# Nanobody substitutions against Pseudomonas Rof

The target is protein Rof from an unclassified Pseudomonas, and the sequence used may cover only one domain.

Target sequence: MNDSYQPIACDLYDYLEIACLHHYQLRIELTDGSELEAEAVNTAITANKEEFFVVRGTGGEQRLRMDRLLAITPLDAGASFGRVLLGNARC

The binder is a nanobody (VHH) of 117 residues.

Starting sequence: QVQLQESGGGLVQPGGSLRLSCAASGSIFSISTVGWYRQAPGKQREPVAISFFYGLIMYAEPVKGRFTISRDNAQNKVYLQMNSLKPEDTAVYYCWLRSRSEGLESWGQGTQVTVSS

The two are predicted to dock like this:
């Protein structure tokens, strides 16, 4: 039984990829209550099947564990979606 | 290593239809985001229709209602049905795949679509 990383819900992953395609500037809310603003860059997965959202802020690129993301909100005018709650719902 | 091969492009009159097909080699198609980009002369390559890994579909605004993307994971194929074609749809259309597990992009060589009387 694996009780470490839990994948995010199916369609929520797709919103991260949409943000990367458009290079959206995002407000990112984390499950610990903190927030940051950063550009969506990429997604990545490790050998341990942990998934990360790669973003670029004023301090450079950083990797955010996907299961630690609470919500993303594109800040760009004309963005194709609004605030998306990413919670730990499983597909 | 994924290789992408497009087909179905050509010359068509305004109002006509074309169906583009893309065949992918390799085993990662079913775990990938796939779709179609296009590049008109003098313009940047832009997304047209994307079938995301978990099933969301995105269309560029100018093609909504006229173009339909579909995918066949069993045959490793993605299709673009293009209806009600307009001269502004003239471009080279590229098949595109992005692997979820590696973040790598793959591009086809492109197929020309020309809409002209």
């Amino acid at each position: 039984m694996n009780d470490s990383y839990q994948p995010i819900a199916c369609d929520l992953y797709d919103y991260l990829e949409i943000a990367c395609l458009h290079h959206y500037q995002l407000r990112i809310e984390l499950t610990d209550g903190s927030e940051l603003e950063a550009e969506a860059v990429n997604t990545a997965i490790t050998a341990n099947k942990e998934e990360f959202f790669v973003v670029r802020g004023t301090g450079g690129e950083q990797r955010l564990r996907m299961d630690r993301l609470l919500a993303i909100t594109p800040l760009d005018a004309g963005a194709s979606f609004g605030r998306v709650l990413l919670g730990n719902a499983r597909c | 290593q994924v290789q992408l091969q497009e087909s179905g492009g050509g010359l068509v009159q305004p109002g006509g239809s074309l169906r583009l097909s893309c065949a992918a080699s390799g085993s990662i198609f079913s775990i990938s985001t796939v779709g179609w980009y296009r590049q008109a002369p003098g313009k940047q390559r832009e997304p047209v229709a994307i079938s995301f890994f978990y099933g969301l579909i995105m269309y560029a605004e100018p093609v909504k209602g006229r173009f339909t993307i579909s995918r066949d994971n069993a045959q490793n194929k993605v299709y673009l049905q293009m209806n009600s074609l307009k001269p502004e749809d003239t471009a080279v259309y590229y098949c595109w795949l992005r692997s979820r597990s590696e973040g790598l992009e793959s591009w086809g060589q492109g197929t020309q679509v020309t809409v002209s009387s």

The site on Rof spans the helical stretch from C10 to H22, strand residues between N42 and E51, and the loop residues P7, I8, A9 and S80. Numbering is sequential along each chain and follows no antibody scheme. All structures and binding effects described here are computed, and none is measured.

Substitutions are always in the nanobody, and each step is made on, and compared with, the best design so far. The starting design has no reliably modelled position on the target.

## Step 1: Y54G

With Y54G in CDR2, predicted affinity is higher. The nanobody now settles into a defined position, where the backbone of G54 hydrogen-bonds to target D14. Glycine's small size and flexibility may help the loop present its backbone to that carboxylate. Y54G is carried forward.

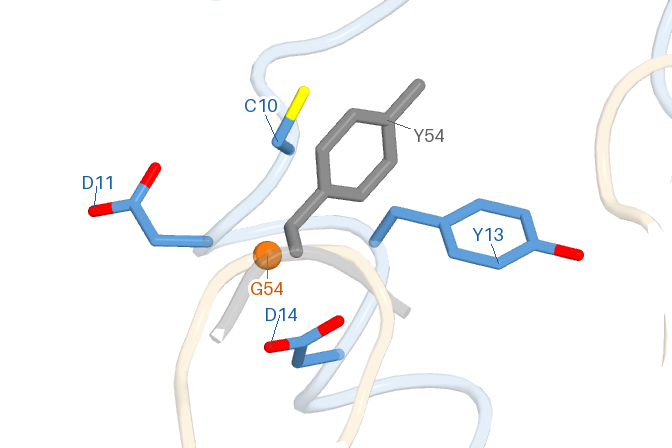
Y54G beside target C10, D11, Y13 and D14, with the old side chain gray, the new one orange and target residues blue. Only one of the repeated predictions is pictured each time, with dashes for its possible hydrogen bonds; the discussion ignores those that don't recur across predictions.

## Step 2: E102W

E102W in CDR3 is predicted to be neutral. Glutamate and tryptophan both only graze target I45 and K49, so the large ring seems to find little surface to cover. E102 stays.

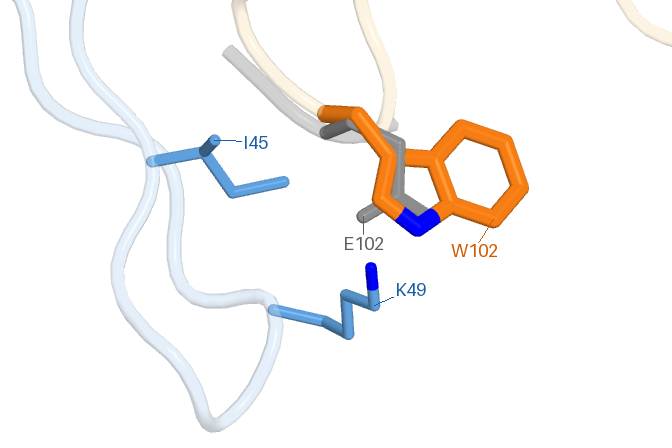
E102W near target I45 and K49.

## Step 3: G54L+E102T

Computed binding goes down with G54L+E102T, and the complex can no longer be modelled reliably. Previously, G54 bonded to target D14, while E102 lay at the margin near target I45 and K49. Restoring bulk at 54 is the likelier cause, although the pair does not separate the effects. Neither substitution is kept.

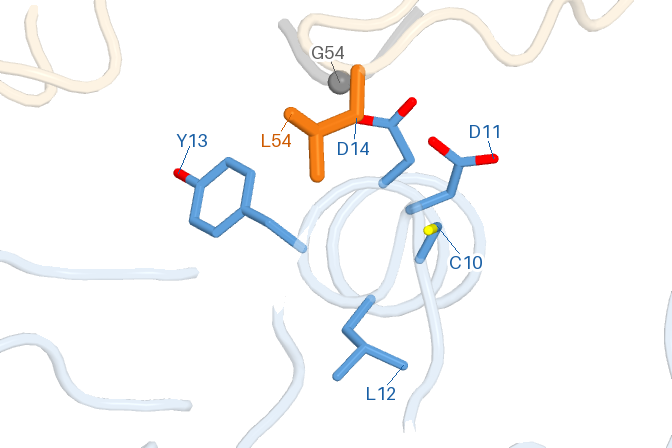
G54L with target residues C10 through D14.

## Step 4: L56M+S101W

L56M+S101W is predicted to be beneficial. In CDR2, M56 keeps leucine's backbone bond to target D14 and its contact with D14 and Y15, and the longer side chain also reaches target I18. In CDR3, W101 keeps serine's backbone bond to target K49 and rests against target P7, a good partner for an aromatic ring. Both add nonpolar contact, so either could account for the gain. The pair joins the best design so far.

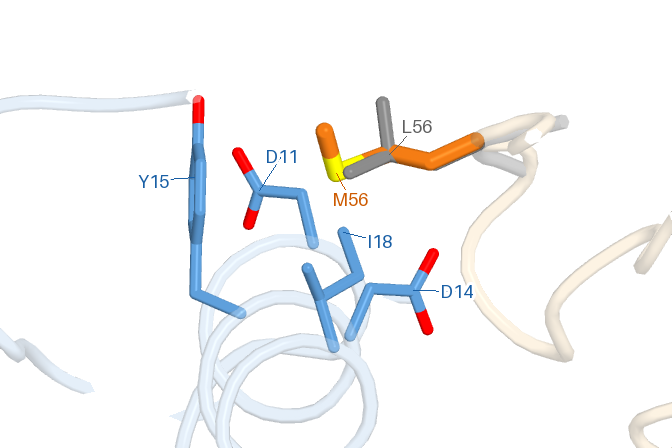
L56M among target D11, D14, Y15 and I18.

## Step 5: T33S+G54Y

The design carrying T33S+G54Y is predicted to bind more weakly. In CDR1, S33 retains the hydrogen bond to target E17 but loses threonine's packing there. Y54 keeps the backbone bond to target D14 and lies against C10, D11, Y13 and D14, while nanobody F53 loses target C10. The tyrosine may be displacing its neighbor, in which case its extra contact comes at a cost. The pair is dropped.

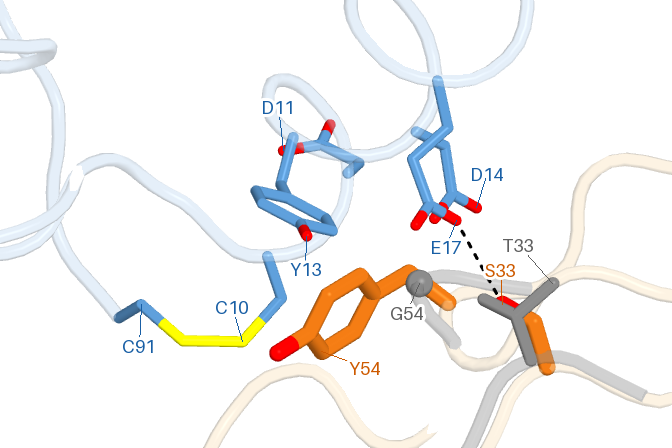
G54Y and T33S with target C10, D11, Y13, D14 and E17.

## Step 6: T33S

T33S alone is predicted to be tolerated, with no clear change. The hydrogen bond to target E17 survives, and the packing that goes with threonine's methyl group appears dispensable. This points to G54Y as the source of the loss in step 5. The best design so far retains T33.

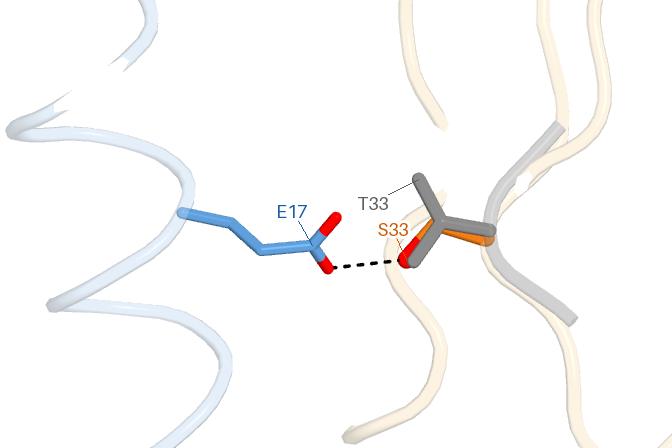
T33S next to target E17.

## Step 7: G54S+R100S

For G54S+R100S, predicted affinity is much lower, and no dependable binding mode remains. In CDR3, R100 had formed a salt bridge with target E51, bonded to the backbone of I8 and lain against Y13 and E51. Serine has neither the reach nor the charge for that role, but the loss of G54 beside target D14 may also contribute. Both are discarded.

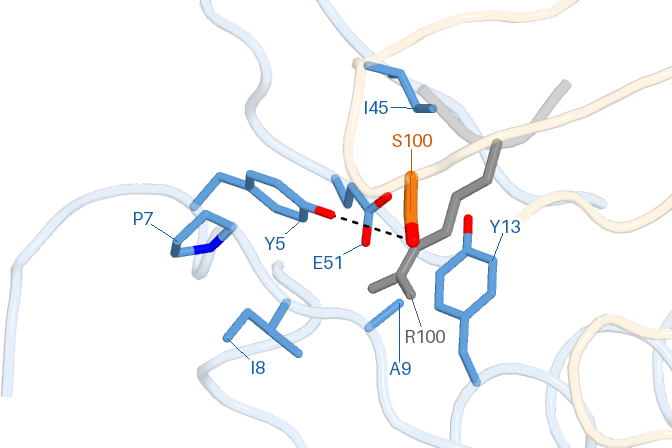
R100S amid target P7, I8, Y13, I45 and E51.

## Step 8: F53R

F53R in CDR2 is predicted to be deleterious. Arginine still touches target C10, as phenylalanine did, and nanobody I50 gains contact with target L21. However, G55 and M56 lose their backbone bonds to target D14, and T33 its packing with target E17. A long, charged side chain here seems to unsettle the loop despite the acidic surface nearby. F53 remains.

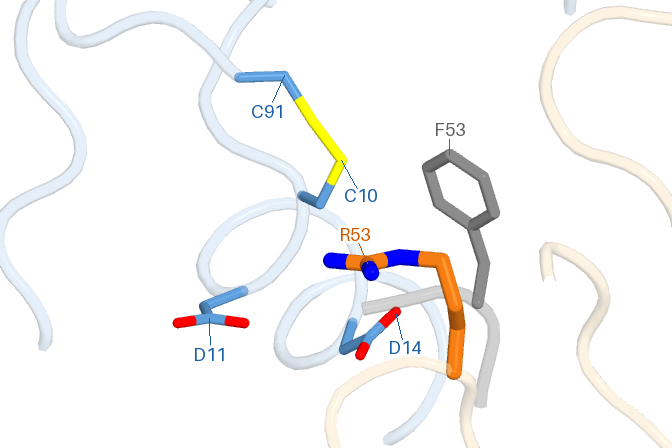
F53R near target C10, D11, D14 and C91.

## Step 9: F53T+R100D

With F53T+R100D, computed binding goes down sharply and the nanobody's placement becomes uncertain. Threonine offers less nonpolar surface to target C10, and aspartate puts a negative charge where arginine paired with target E51. Repulsion is a plausible cause, though not isolated here. Neither change goes forward.

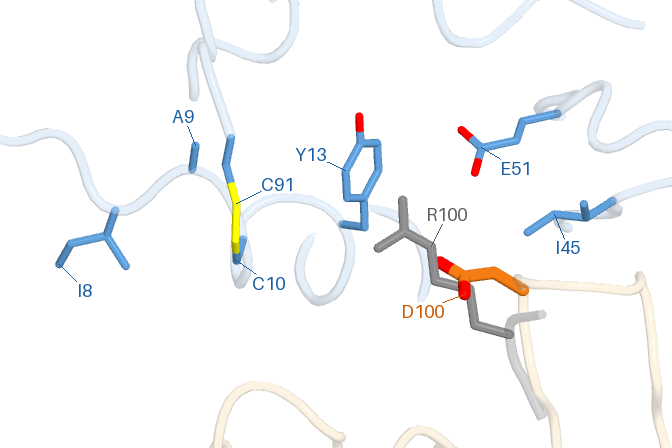
R100D with target I8, Y13, I45 and E51.

## Step 10: F53L

F53L is predicted to be neutral. Leucine takes over the contact with target C10, and only the packing of nanobody T33 against target E17 is lost. Position 53 appears to suit a nonpolar side chain without needing a ring. The best design so far is unchanged.

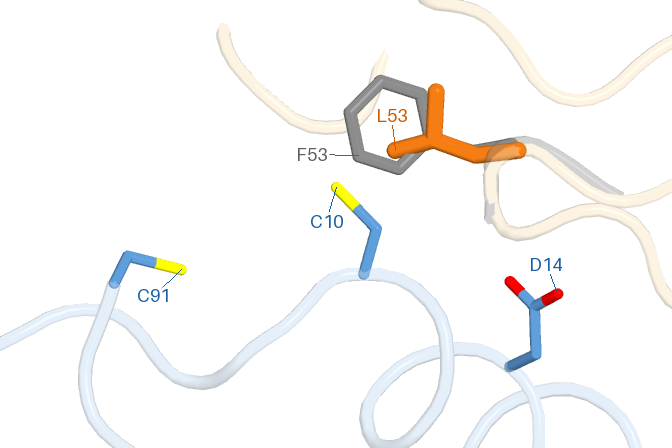
F53L beside target C10, D14 and C91.

## Step 11: R98N

R98N in CDR3 is predicted to bind more weakly. Arginine hydrogen-bonds to target N42 and T43, including the T43 backbone, whereas asparagine bonds to target E17 instead. The shorter side chain probably cannot reach the strand, and its new bond does not appear to compensate. R98 is retained.

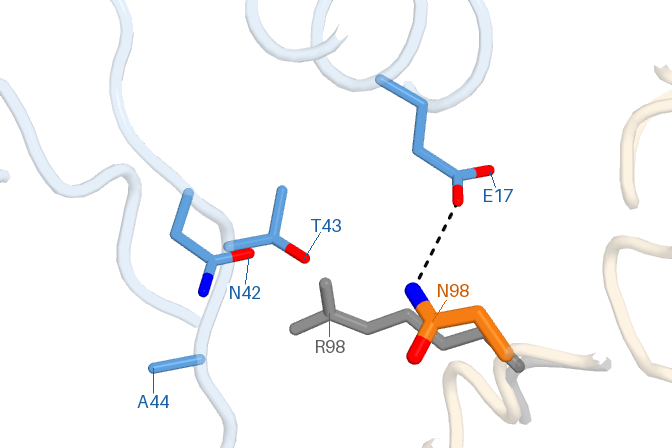
R98N with target E17, N42, T43 and A44.

## Step 12: F53V+G55A

Computed binding stays about level with F53V+G55A. V53 contacts target Y13 in place of C10, A55 preserves the backbone bond to target D14, and nanobody W101 gains contact with target E51. In this combination, CDR2 accommodates a smaller nonpolar residue at 53 and a methyl group at 55. The pair is not adopted.

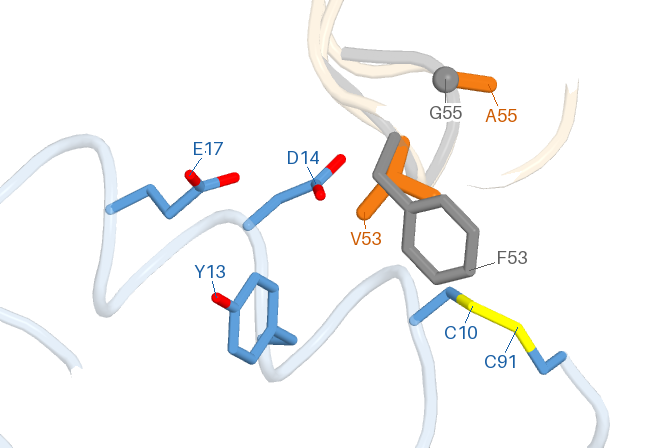
F53V and G55A near target C10, Y13, D14 and E17.

## Step 13: F53S+R98Y

F53S+R98Y is predicted to be severely damaging, leaving no trustworthy model of the complex. Serine removes the ring that met target C10, and tyrosine is unlikely to reproduce arginine's bonds to target N42 and T43. The loss cannot be divided between them, and both are set aside.

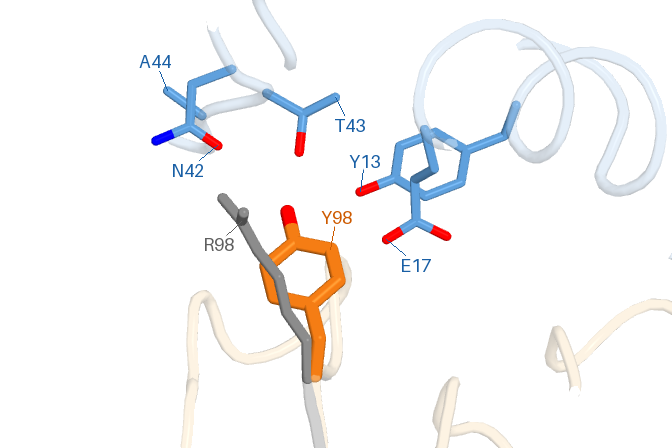
R98Y laid onto the earlier design's pose, with target Y13, E17, N42 and T43.

## Step 14: F52W

Predicted affinity is lower with F52W in CDR2. Tryptophan covers the same target residues as phenylalanine: D14, E17, I18 and L21. Nanobody P47 and I50 gain contact with L21, and R98 gains a salt bridge to E17. Against that, T33 loses both its bond and its packing with E17, and M56 loses its backbone bond to D14. The larger ring probably shifts the nanobody along the helix at the expense of those bonds. F52 stays.

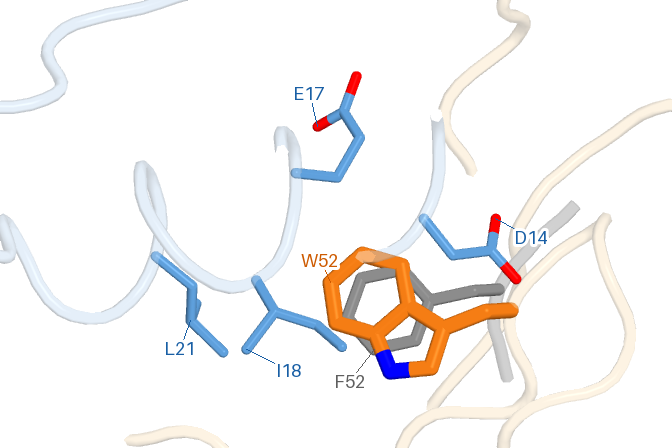
F52W against target D14, E17, I18 and L21.

## Step 15: T33S+F53L+S99N

T33S+F53L+S99N is predicted to be advantageous. S33 still bonds to target E17, L53 still meets target C10, and position 99 in CDR3 has no lasting target contact before or after. Target L21 now touches nanobody P47 and I50 in place of F52, and R98 loses its bond to target N42.

T33S and F53L were each neutral alone, which suggests a role for S99N or for the combination. The contacts do not clearly explain the gain. All three are carried forward.

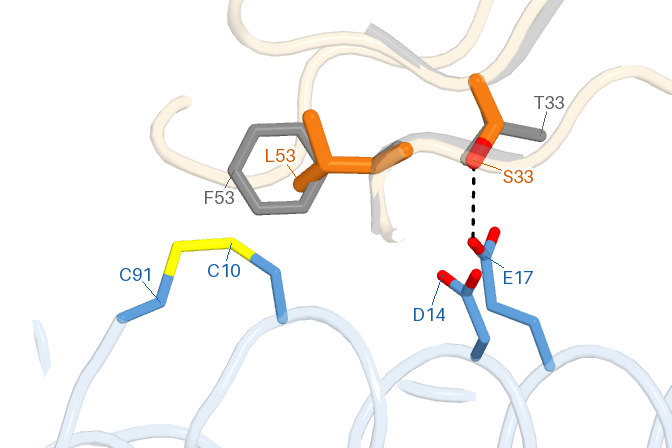
F53L and T33S with target C10, D14, E17 and C91.

## Step 16: F52L+G103A

F52L+G103A leaves predicted affinity essentially unchanged. L52 covers target D14, E17 and I18 as the ring did, and A103 in CDR3, like glycine, only skims target I45. Nanobody R98 regains its bond to target N42. Leucine seems large enough for this patch of helix, but the pair is not kept.

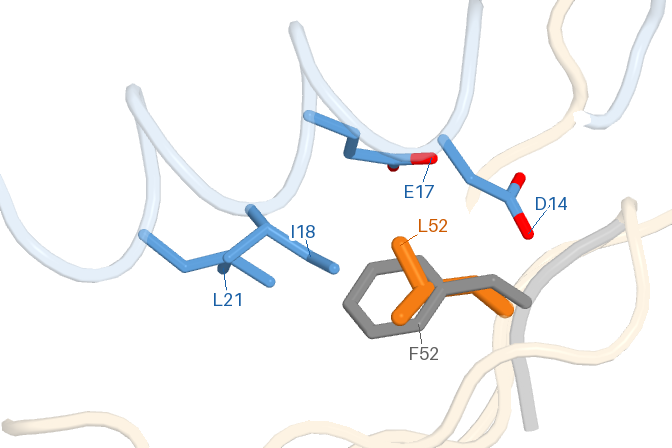
F52L facing target D14, E17, I18 and L21.

## Step 17: R100N

R100N is predicted to bind far more weakly. Asparagine hydrogen-bonds to target Y13 and T43, but gives up the salt bridge to E51, the bond to the I8 backbone and the packing with Y13. Elsewhere, nanobody R98 trades a bond to target T43 for one to N42, L53 leaves target C10, F52 replaces P47 at target L21, and W101 reaches target I45.

This single substitution shows how much the prediction depends on R100, probably for both its length and its charge, in line with steps 7 and 9. Arginine stays.

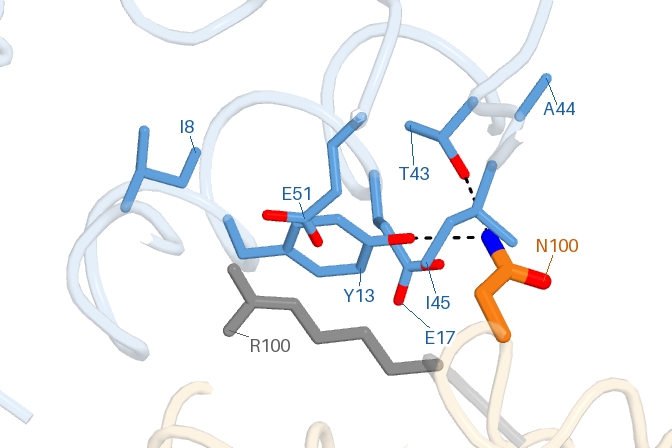
R100N among target I8, Y13, T43 and E51.

## Step 18: G54Q+R98F+R100S

Computed binding goes down steeply with G54Q+R98F+R100S, and the model no longer settles on an arrangement. The substitutions replace the glycine at target D14, the arginine at target T43 and the arginine at target I8, Y13 and E51. Each position has already proved sensitive, so all three may contribute. None is retained.

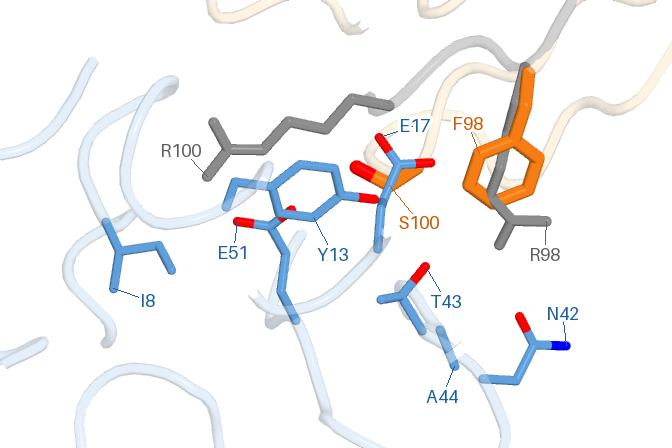
R100S and R98F laid onto the earlier design's pose, with target I8, Y13, N42, T43 and E51.

## Step 19: I28V+M58R

With I28V+M58R, the nanobody is predicted to bind more tightly. Position 28 in CDR1 makes no persistent target contact in either form. In CDR2, M58 touched target L21, whereas R58 lies against target I18 and hydrogen-bonds to S80. Arginine's aliphatic stem and polar tip can serve both roles, making it the likelier contributor, though it is not tested alone. Both are kept.

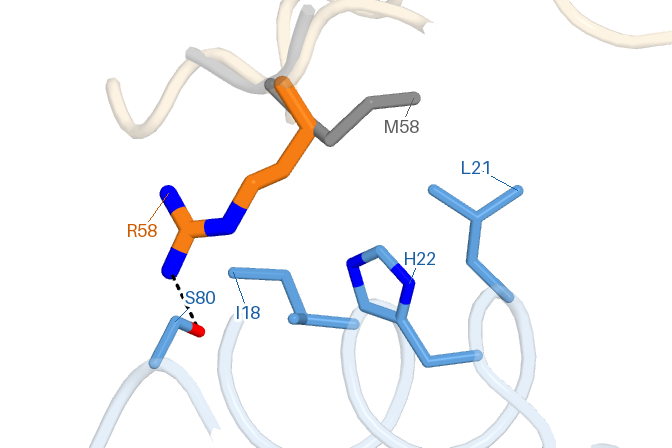
M58R near target I18, L21, H22 and S80.

## The resulting design

The step 19 design is the best overall, carrying I28V+T33S+F53L+Y54G+L56M+M58R+S99N+S101W. Its predicted affinity is much higher than that of the start, and its interface is modelled with confidence.

Final sequence: QVQLQESGGGLVQPGGSLRLSCAASGSVFSISSVGWYRQAPGKQREPVAISFLGGMIRYAEPVKGRFTISRDNAQNKVYLQMNSLKPEDTAVYYCWLRNRWEGLESWGQGTQVTVSS

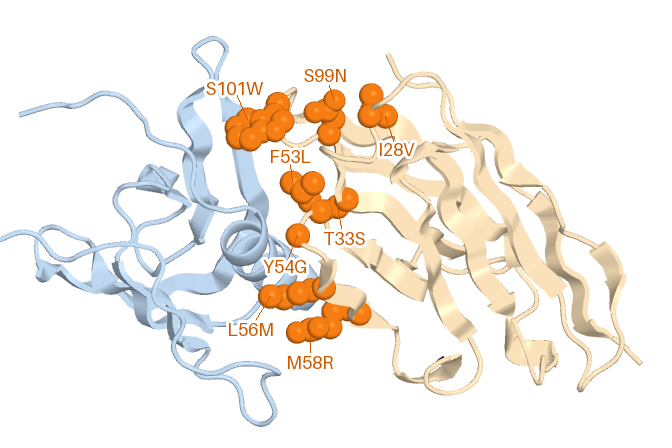
The whole final complex, with the target pale blue, the nanobody pale orange and side chains that differ from the start as orange spheres.

## What this target wants from a binder

Along the Rof helix, the predictions favor a CDR2 whose backbone at positions 53 to 56 hydrogen-bonds to target D14. Glycine is the preferred residue at 54, while alanine is tolerated at 55 alongside V53. Nonpolar side chains flank this segment: phenylalanine or leucine at 52 over target I18, and leucine or phenylalanine at 53 against target C10. Serine or threonine at 33 supplies a hydroxyl for target E17, and framework P47 meets target L21.

In CDR3, the predictions favor arginine at 100, bridging to target E51 and bonding to the I8 backbone, and arginine at 98, bonding to target T43. Nanobody M56 at target Y15 and I18, W101 at target P7 and R58 at target I18 and S80 are also favored, although each arrives with another substitution. E102 forms a salt bridge with target K49 in the final model, but accepts tryptophan earlier on.

The predictions argue against replacing either CDR3 arginine, and against bulk at 54, arginine at 53 or tryptophan at 52. Added contacts are a poor guide on their own, since several variants gain some while losing established interactions and are predicted to bind more weakly.